Designing a minibinder against a lipocalin-like protein from Allomuricauda

The starting design is a 67-residue minibinder that lays its third strand alongside a strand of the target, a lipocalin-like domain-containing protein from Allomuricauda. All structures and binding effects described here come from computation, and none was measured in a laboratory.

Target sequence: MKMIQKCLPLIFAVFLTACGSDDSGTPETNLNLAVIGEWELVEVNISSSQDIDQDGSSSTNLLDEVDCITGTLTLNSDLTWSLTQSGISITAITNDQFFAQCNSNITGSGTWVGSSTQVTFSGSSVLGTLQINSDDRLTNNVGEDLPGIRGYVYRRQ

Starting binder sequence: LFEELKALVKELELPNIKHELGSEDGKNYYRLVLNYERDGEPLTATTYFQKYSVTKEDIEEAFRRVQ

Computed backbone of the complex, before any changes:
């Protein structure tokens, strides 16, 4: 009588406390298929309090300042994902001159899991969890990947 | 990657360009400080690179820009 059938479920339990006996209570939670598709990076929001322009205190979209910044996020029906996105560097030169540039691309891939409100990514640390703000808007709210960057917004292509 | 970048930065240094490459726990960027001179004026350029995307080529470009 050995038995060891209980060891595996624990890994699932890490996030489990969801206790989703109510089926999450949201109708159409199975509509996570709606996030399948290609998404384009449309915003890189910065805290302008820091230095990119000297004057904006509200978030500024860096894509308006740097033409080479692009990004494509693909969510596939087989639950895989891929990202190709411009890397960014920020340079400050003596006496308050600042600018941003595109650097080598960030790439990543792996698997995703979606709910009605968010998408969680595995396989690469370049993405963690994105918020689903609407049918055509995903937001990556990051702490501080670079001084001043607050988040990334993707829109369905 | 950081150790390779440190070696590269040391290799790229010239008599009139001094460098400091740093990293902080909990931050997702590297900081490169270049002290140089242009038209007789001492200048400092500080560049922050995302750790997930920085390459040797990006570092080489930062050095080219101050030359």
């Amino acid at each position: 009588m050995k038995m060891i059938q209980k060891c595996l479920p624990l890994i699932f339990a890490v996030f489990l406390t969801a206790c989703g006996s109510d089926d999450s209570g949201t109708p159409e939670t199975n509509l996570n298929l709606a996030v399948i598709g290609e998404w384009e990076l449309v915003e890189v929001n910065i805290s302008s309090s820091q230095d990119i322009d000297q004057d904006g205190s509200s978030s500024t979209n860096l894509l308006d300042e740097v033409d080479c910044i692009t990004g494509t996020l693909t969510l596939n029906s087989d639950l895989t994902w891929s990202l190709t996105q411009s890397g960014i560097s920020i340079t400050a030169i003596t006496n308050d001159q600042f600018f941003a540039q595109c650097n080598s691309n960030i790439t990543g891939s792996g698997t995703w899991v979606g709910s009605s409100t968010q998408v969680t990514f595995s396989g690469s640390s370049v993405l963690g969890t994105l918020q689903i703000n609407s049918d055509d808007r995903l937001t990556n709210n990051v702490g501080e990947d670079l001084p001043g960057i607050r988040g990334y917004v993707y829109r369905r292509q | 990657l950081f150790e390779e970048l440190k070696a590269l930065v040391k290799e790229l240094e010239l008599p009139n360009i001094k460098h400091e490459l740093g990293s902080e726990d909990g931050k997702n960027y590297y900081r490169l400080v270049l002290n140089y001179e242009r038209d007789g004026e001492p200048l400092t350029a500080t560049t922050y690179f995302q750790k997930y995307s920085v390459t040797k080529e990006d570092i080489e470009e930062a050095f080219r820009r101050v030359q």

Binder residues T44, T46 and Y48 form backbone hydrogen bonds with the target's T94, A92 and I90. Binder Y29 rests against the target's L146 and P147, while Q50 reaches I88, L146 and Y152. Farther along, the binder's next loop and second helix meet the target around Q101 to I106, and at S125 and V126.

Each variant is made from, and compared with, the best design so far, called the baseline. Mutated positions always belong to the binder, and residues numbered above 67 belong to the target.

1. What does F to Y at position 49 do, given that this third-strand phenylalanine packs against the target's S89? Predicted affinity falls. The tyrosine still lies against S89, but its hydroxyl finds no steady hydrogen bond. It may be a polar group that gives up water and gains nothing in return.

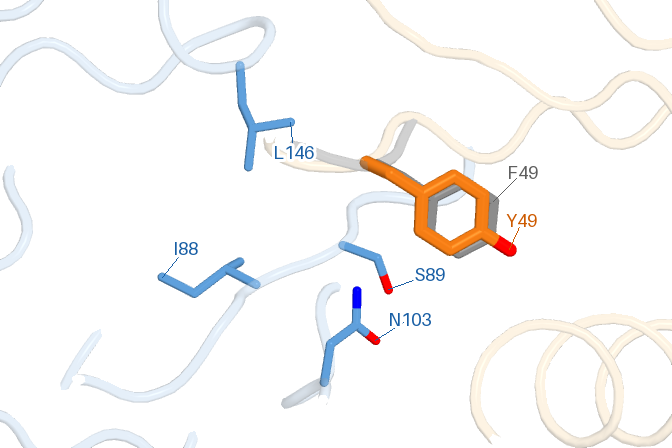
F to Y at position 49 near target I88, S89, N103 and L146, with the old side chain gray, the new one orange and target residues blue. Here and below, any dashes link polar atoms that lie close in one sampled model; the text counts only contacts that most of the models share.

2. How does the design fare with P to E at position 15, G to Y at position 22, T to E at position 44 and Y to F at position 52? P15 and G22 have no steady target contact, T44 bonds to target T94 through the backbone, and Y52 packs on S125 and V126. Together, the mutations lower predicted affinity. E15 and Y22 remain off the interface, E44 keeps the backbone bonds, and F52 exchanges S125 for I106. The loss cannot be assigned to any single mutation.

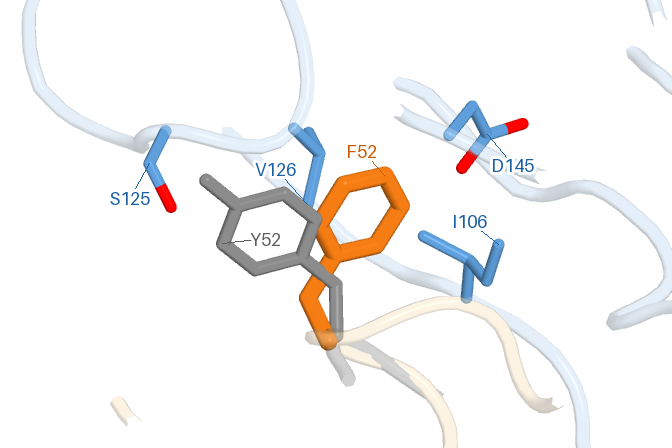
Y to F at position 52, with target I106, S125, V126 and D145.

3. What follows from T to V at position 47, where the threonine hydrogen-bonds to target T91? The variant's predicted affinity falls. Valine has nearly the same shape and packs on T91, but it has no hydroxyl. The lost hydrogen bond is the likely cost, and a new contact between binder Y29 and target D145 does not make up for it.

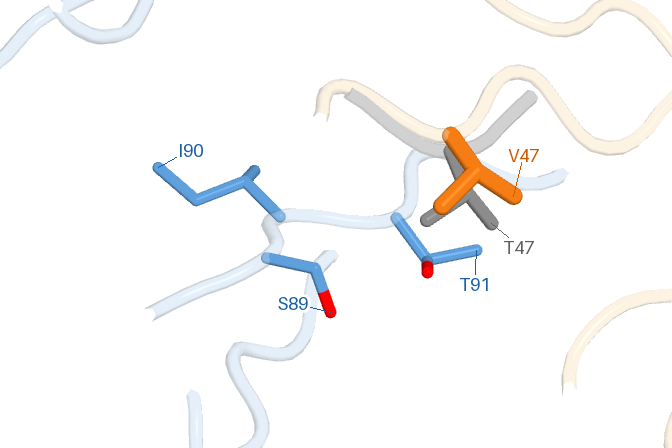
T to V at position 47, with target S89, I90 and T91.

4. T46 pairs with target A92 through its backbone, so what happens with T to M at position 46? Predicted affinity drops. The pairing survives, but methionine adds no packing of its own. Elsewhere, some contacts form while binder S53 leaves I106 and R65 loses its bond to Q101. A small shift in the binder's seating may be responsible.

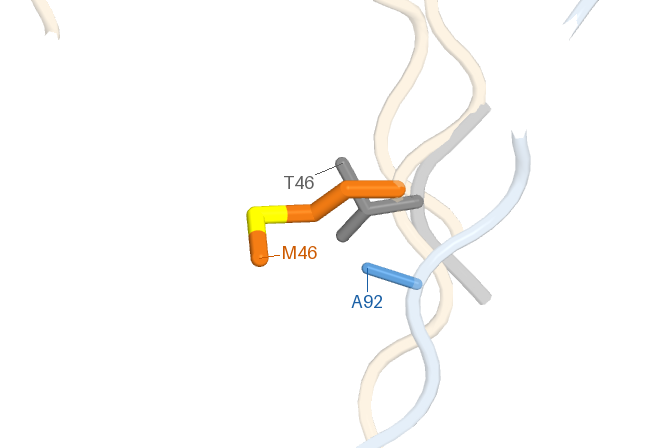
T to M at position 46, with target A92.

5. Loop residue N28 only grazes the target's E144 and D145. What is the effect of N to R at position 28? Here predicted affinity falls. Although those acidic residues look like natural partners, the arginine makes no steady contact with the target. Opposite charges presumably need a suitable geometry to pair.

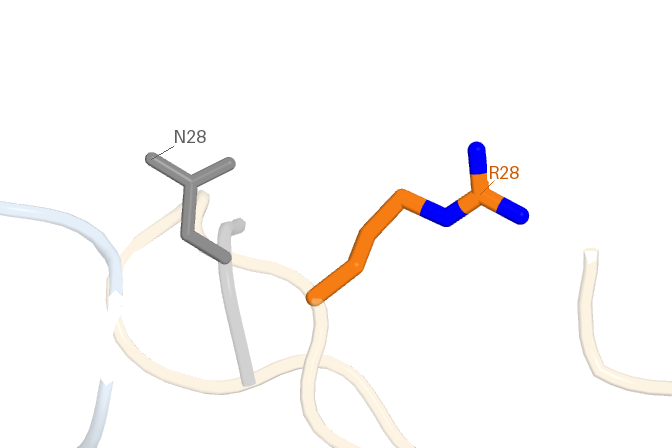
N to R at position 28, with the old binder overlaid on the new pose.

6. What about Y to W at position 48, where tyrosine pairs with the backbone of target I90 and packs on P147? Predicted affinity rises. Tryptophan keeps both interactions and also packs on I90 and A92, so its larger ring probably covers this nonpolar patch more fully. Binder N28 gains a hydrogen bond to D145, and Q50 gains a backbone bond with I88. This variant becomes the baseline.

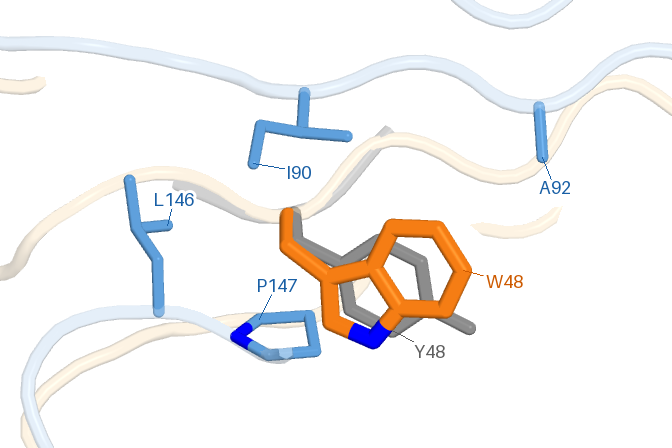
Y to W at position 48, with target I90, A92, L146 and P147.

7. Does E to N at position 41 matter, when this third-strand glutamate has no steady target contact? Predicted affinity is essentially unchanged. Asparagine makes no lasting contact either, suggesting that the charge here contributes little. The baseline keeps E41.

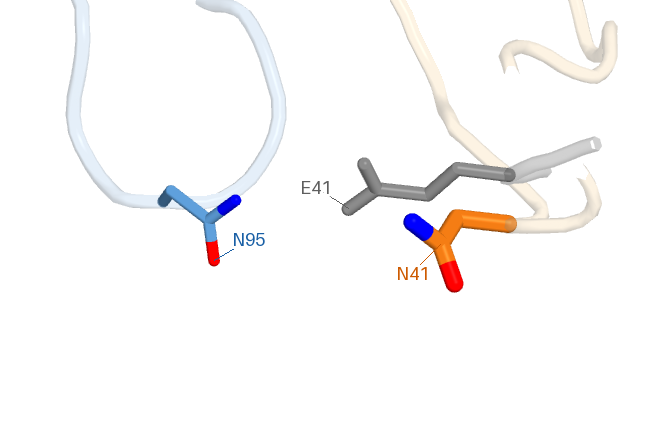
E to N at position 41, with target N95.

8. L43 just brushes target T94. What comes of L to F at position 43? Predicted affinity holds about level. The ring skims I93 and T94 without settling against them, so the extra bulk seems to bury little surface. Binder D58 gains a hydrogen bond to N103, but the variant is not kept.

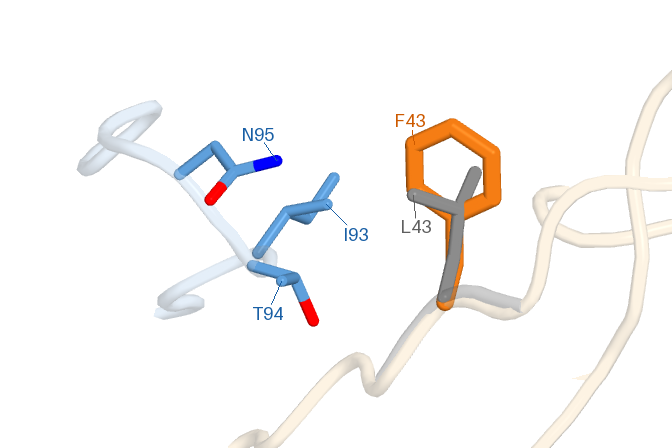
L to F at position 43, with target I93, T94 and N95.

9. In the current baseline, N28 packs on target E144, pairs with its backbone and hydrogen-bonds to D145. How does N to P at position 28 turn out? Predicted affinity falls sharply. Proline retains only a glancing contact with E144. It has neither a backbone NH nor a polar side chain, and its rigid ring may reshape the loop. Consistent with this, neighboring Y29 loses its packing on L146. New bonds from binder T55 and D58 to S104 do not compensate.

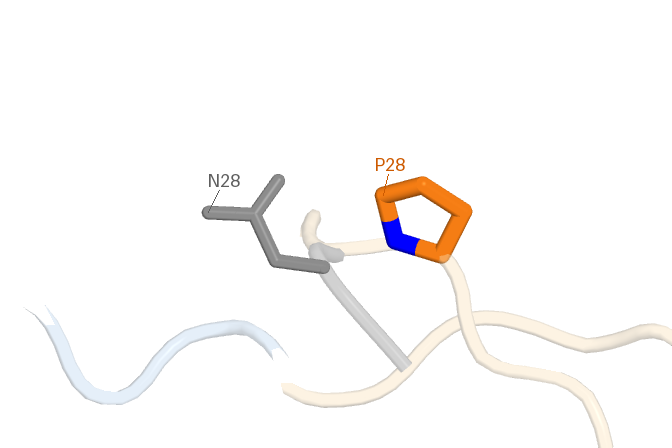
N to P at position 28, with the old binder overlaid on the new pose.

10. How does the design respond to E to M at position 41, which replaces the non-contacting glutamate with a nonpolar side chain? There is no real change in predicted affinity. Methionine also finds no steady partner, so this position appears to lie outside the working interface. E41 stays.

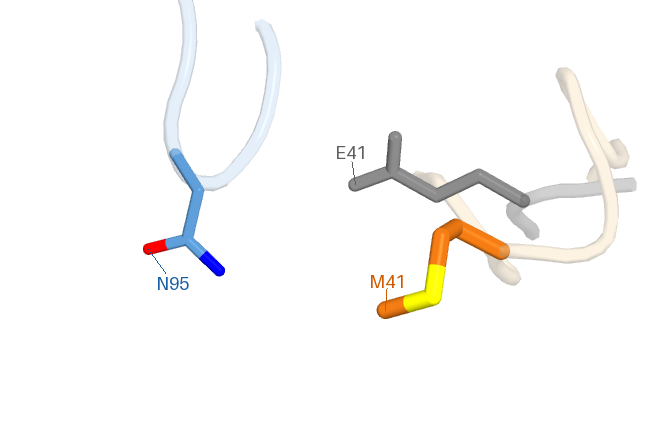
E to M at position 41, with target N95.

11. Q50 hydrogen-bonds to target Y152 and the backbone of I88, and packs on I88, I106 and L146. What does Q to M at position 50 bring? Predicted affinity rises, even though those hydrogen bonds disappear. Methionine packs on G87, I88 and L146, and binder D58 gains a bond to N103. Among such nonpolar neighbors, a flexible hydrophobic chain is probably cheaper to bury than an amide. M50 joins W48 in the baseline.

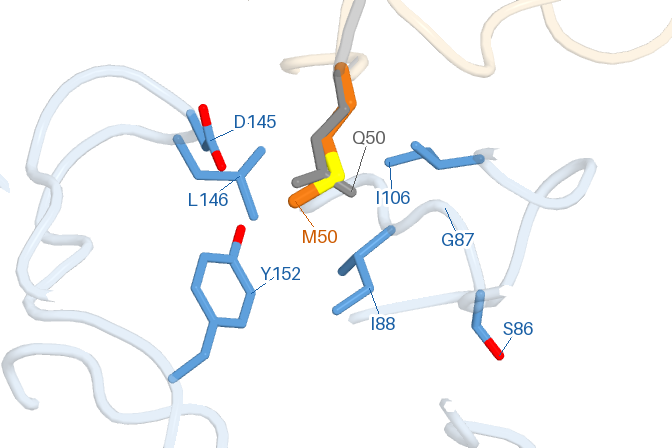
Q to M at position 50, with target S86, G87, I88, I106, D145, L146 and Y152.

12. What results from combining H to G at position 19, T to E at position 44, T to N at position 46 and Y to K at position 52? H19 is off the interface, and T44 and T46 pair with target T94 and A92. Y52 now packs on I106, S125 and V126 and hydrogen-bonds to S125. The combination raises predicted affinity. G19 touches nothing on the target, while E44 and N46 preserve the strand pairing. K52 packs on I106 and V126, bonds to the V126 backbone and forms a salt bridge with D145, which binder N28 no longer hydrogen-bonds to. Lysine is a plausible contributor, but this variant cannot separate the effects. All four mutations enter the baseline.

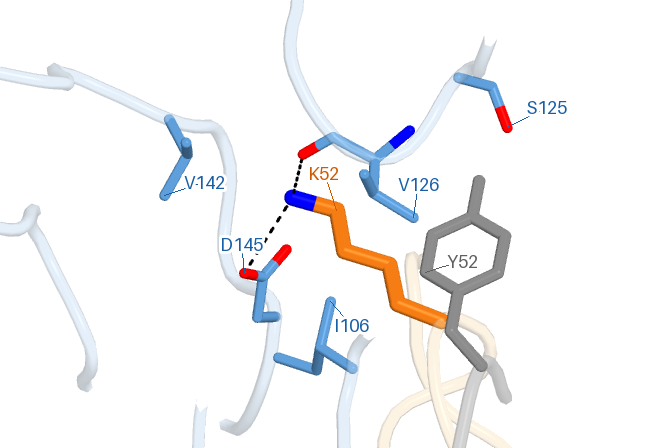
Y to K at position 52, with target I106, S125, V126, V142 and D145.

13. The small loop residue S53 packs against target I106. What happens with S to R at position 53? The fall in predicted affinity is large. Arginine has no steady target contact, and the interface rearranges: binder Y29 and M50 lose D145, and M50 moves from G87 toward I90. A long, charged side chain probably cannot fit where serine sits.

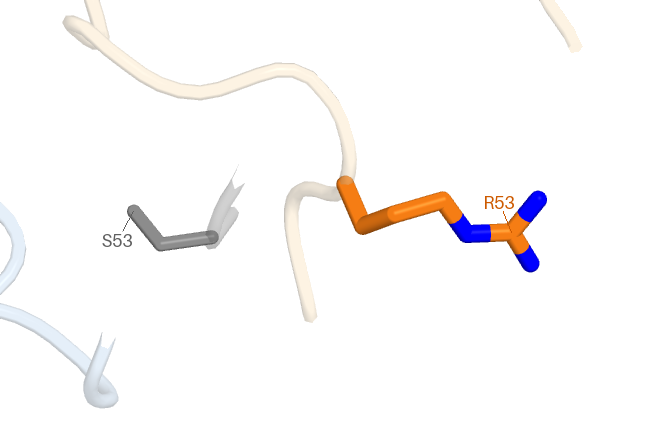
S to R at position 53, with the old binder overlaid on the new pose.

14. E44 holds target T94 through backbone bonds. What does E to R at position 44 change? Predicted affinity falls steeply. Those bonds persist, but binder W48 loses its packing on I90 and A92, and M50 shifts. Losing the tryptophan's packing may account for the drop, though the contacts do not show why arginine would cause it.

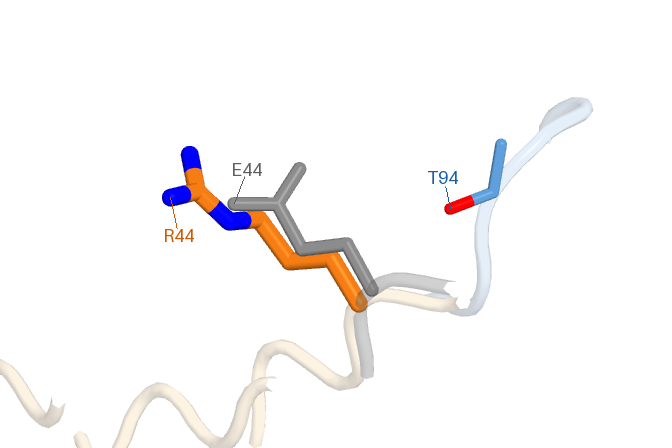
E to R at position 44, with target T94.

15. K52 reaches target I106, V126 and D145. What is the result of K to T at position 52? Predicted affinity declines. Threonine touches only I106, giving up the salt bridge and the bond to the V126 backbone, and binder T55 and D58 loosen their hold on S104. This supports the idea that lysine's reach and charge suit the site.

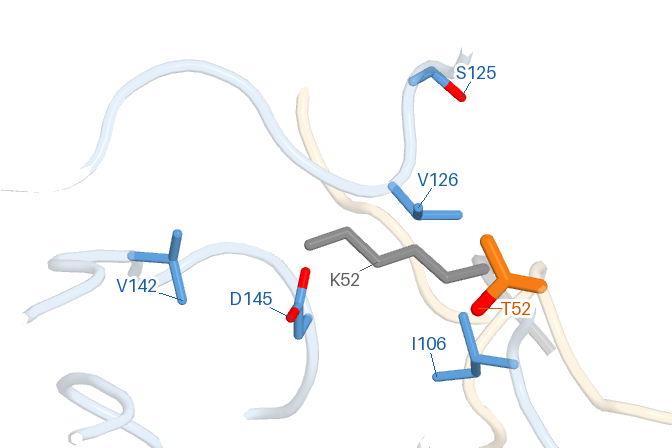
K to T at position 52, with target I106, S125, V126, V142 and D145.

16. How does E to M at position 44 compare, again replacing the glutamate paired with target T94? Predicted affinity stays about the same. Methionine keeps the backbone bonds, so a negative charge seems unnecessary. Since methionine is also long, arginine's penalty more likely reflects its positive charge or bulky tip than length alone. The baseline keeps E44.

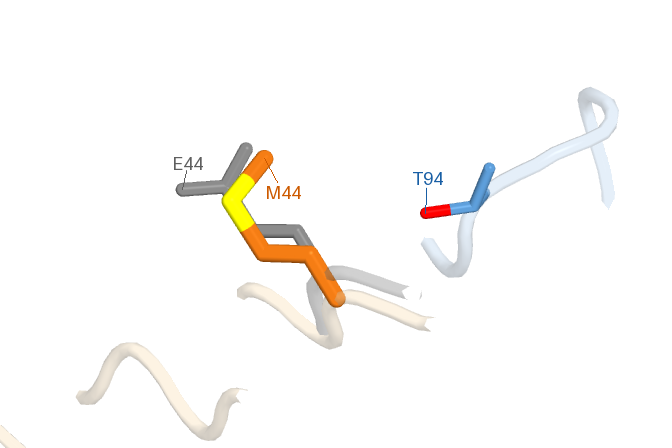
E to M at position 44, with target T94.

The best design overall is variant 12, carrying G19, E44, N46, W48, M50 and K52. Its predicted affinity is far above that of the starting design, and its interface is modelled with confidence.

Final binder sequence: LFEELKALVKELELPNIKGELGSEDGKNYYRLVLNYERDGEPLEANTWFMKKSVTKEDIEEAFRRVQ

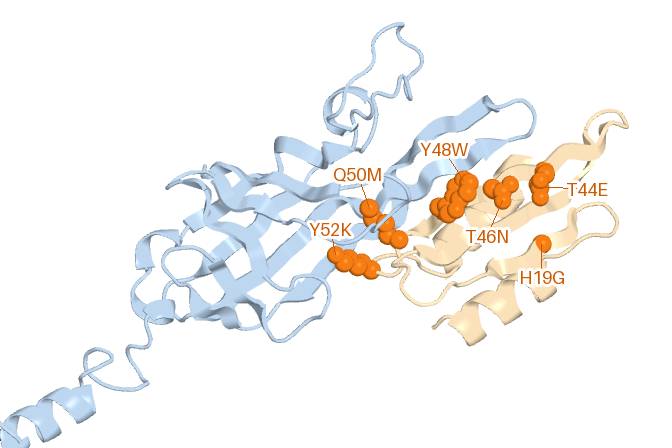
The final complex, with the target pale blue, the binder pale orange and side chains that differ from the start as orange spheres.

The predictions favor a binder whose positions 44, 46 and 48 pair through the backbone with target T94, A92 and I90. On that strand they favor tryptophan at 48 over I90, A92 and P147, methionine at 50 against I88 and L146, phenylalanine at 49 and a hydrogen-bonding threonine at 47. In the following loop, they favor a long, positive side chain at 52 to reach D145 and V126, and a small one at 53 beside I106. Binder Y29, T55, D58 and R65 complete the modelled interface but were never varied.

Positions 41 and 43 tolerate the substitutions tried, and 44 accepts glutamate or methionine. The predictions argue against arginine at 28, 44 or 53, proline at 28, methionine at 46, valine at 47, tyrosine at 49 and threonine at 52.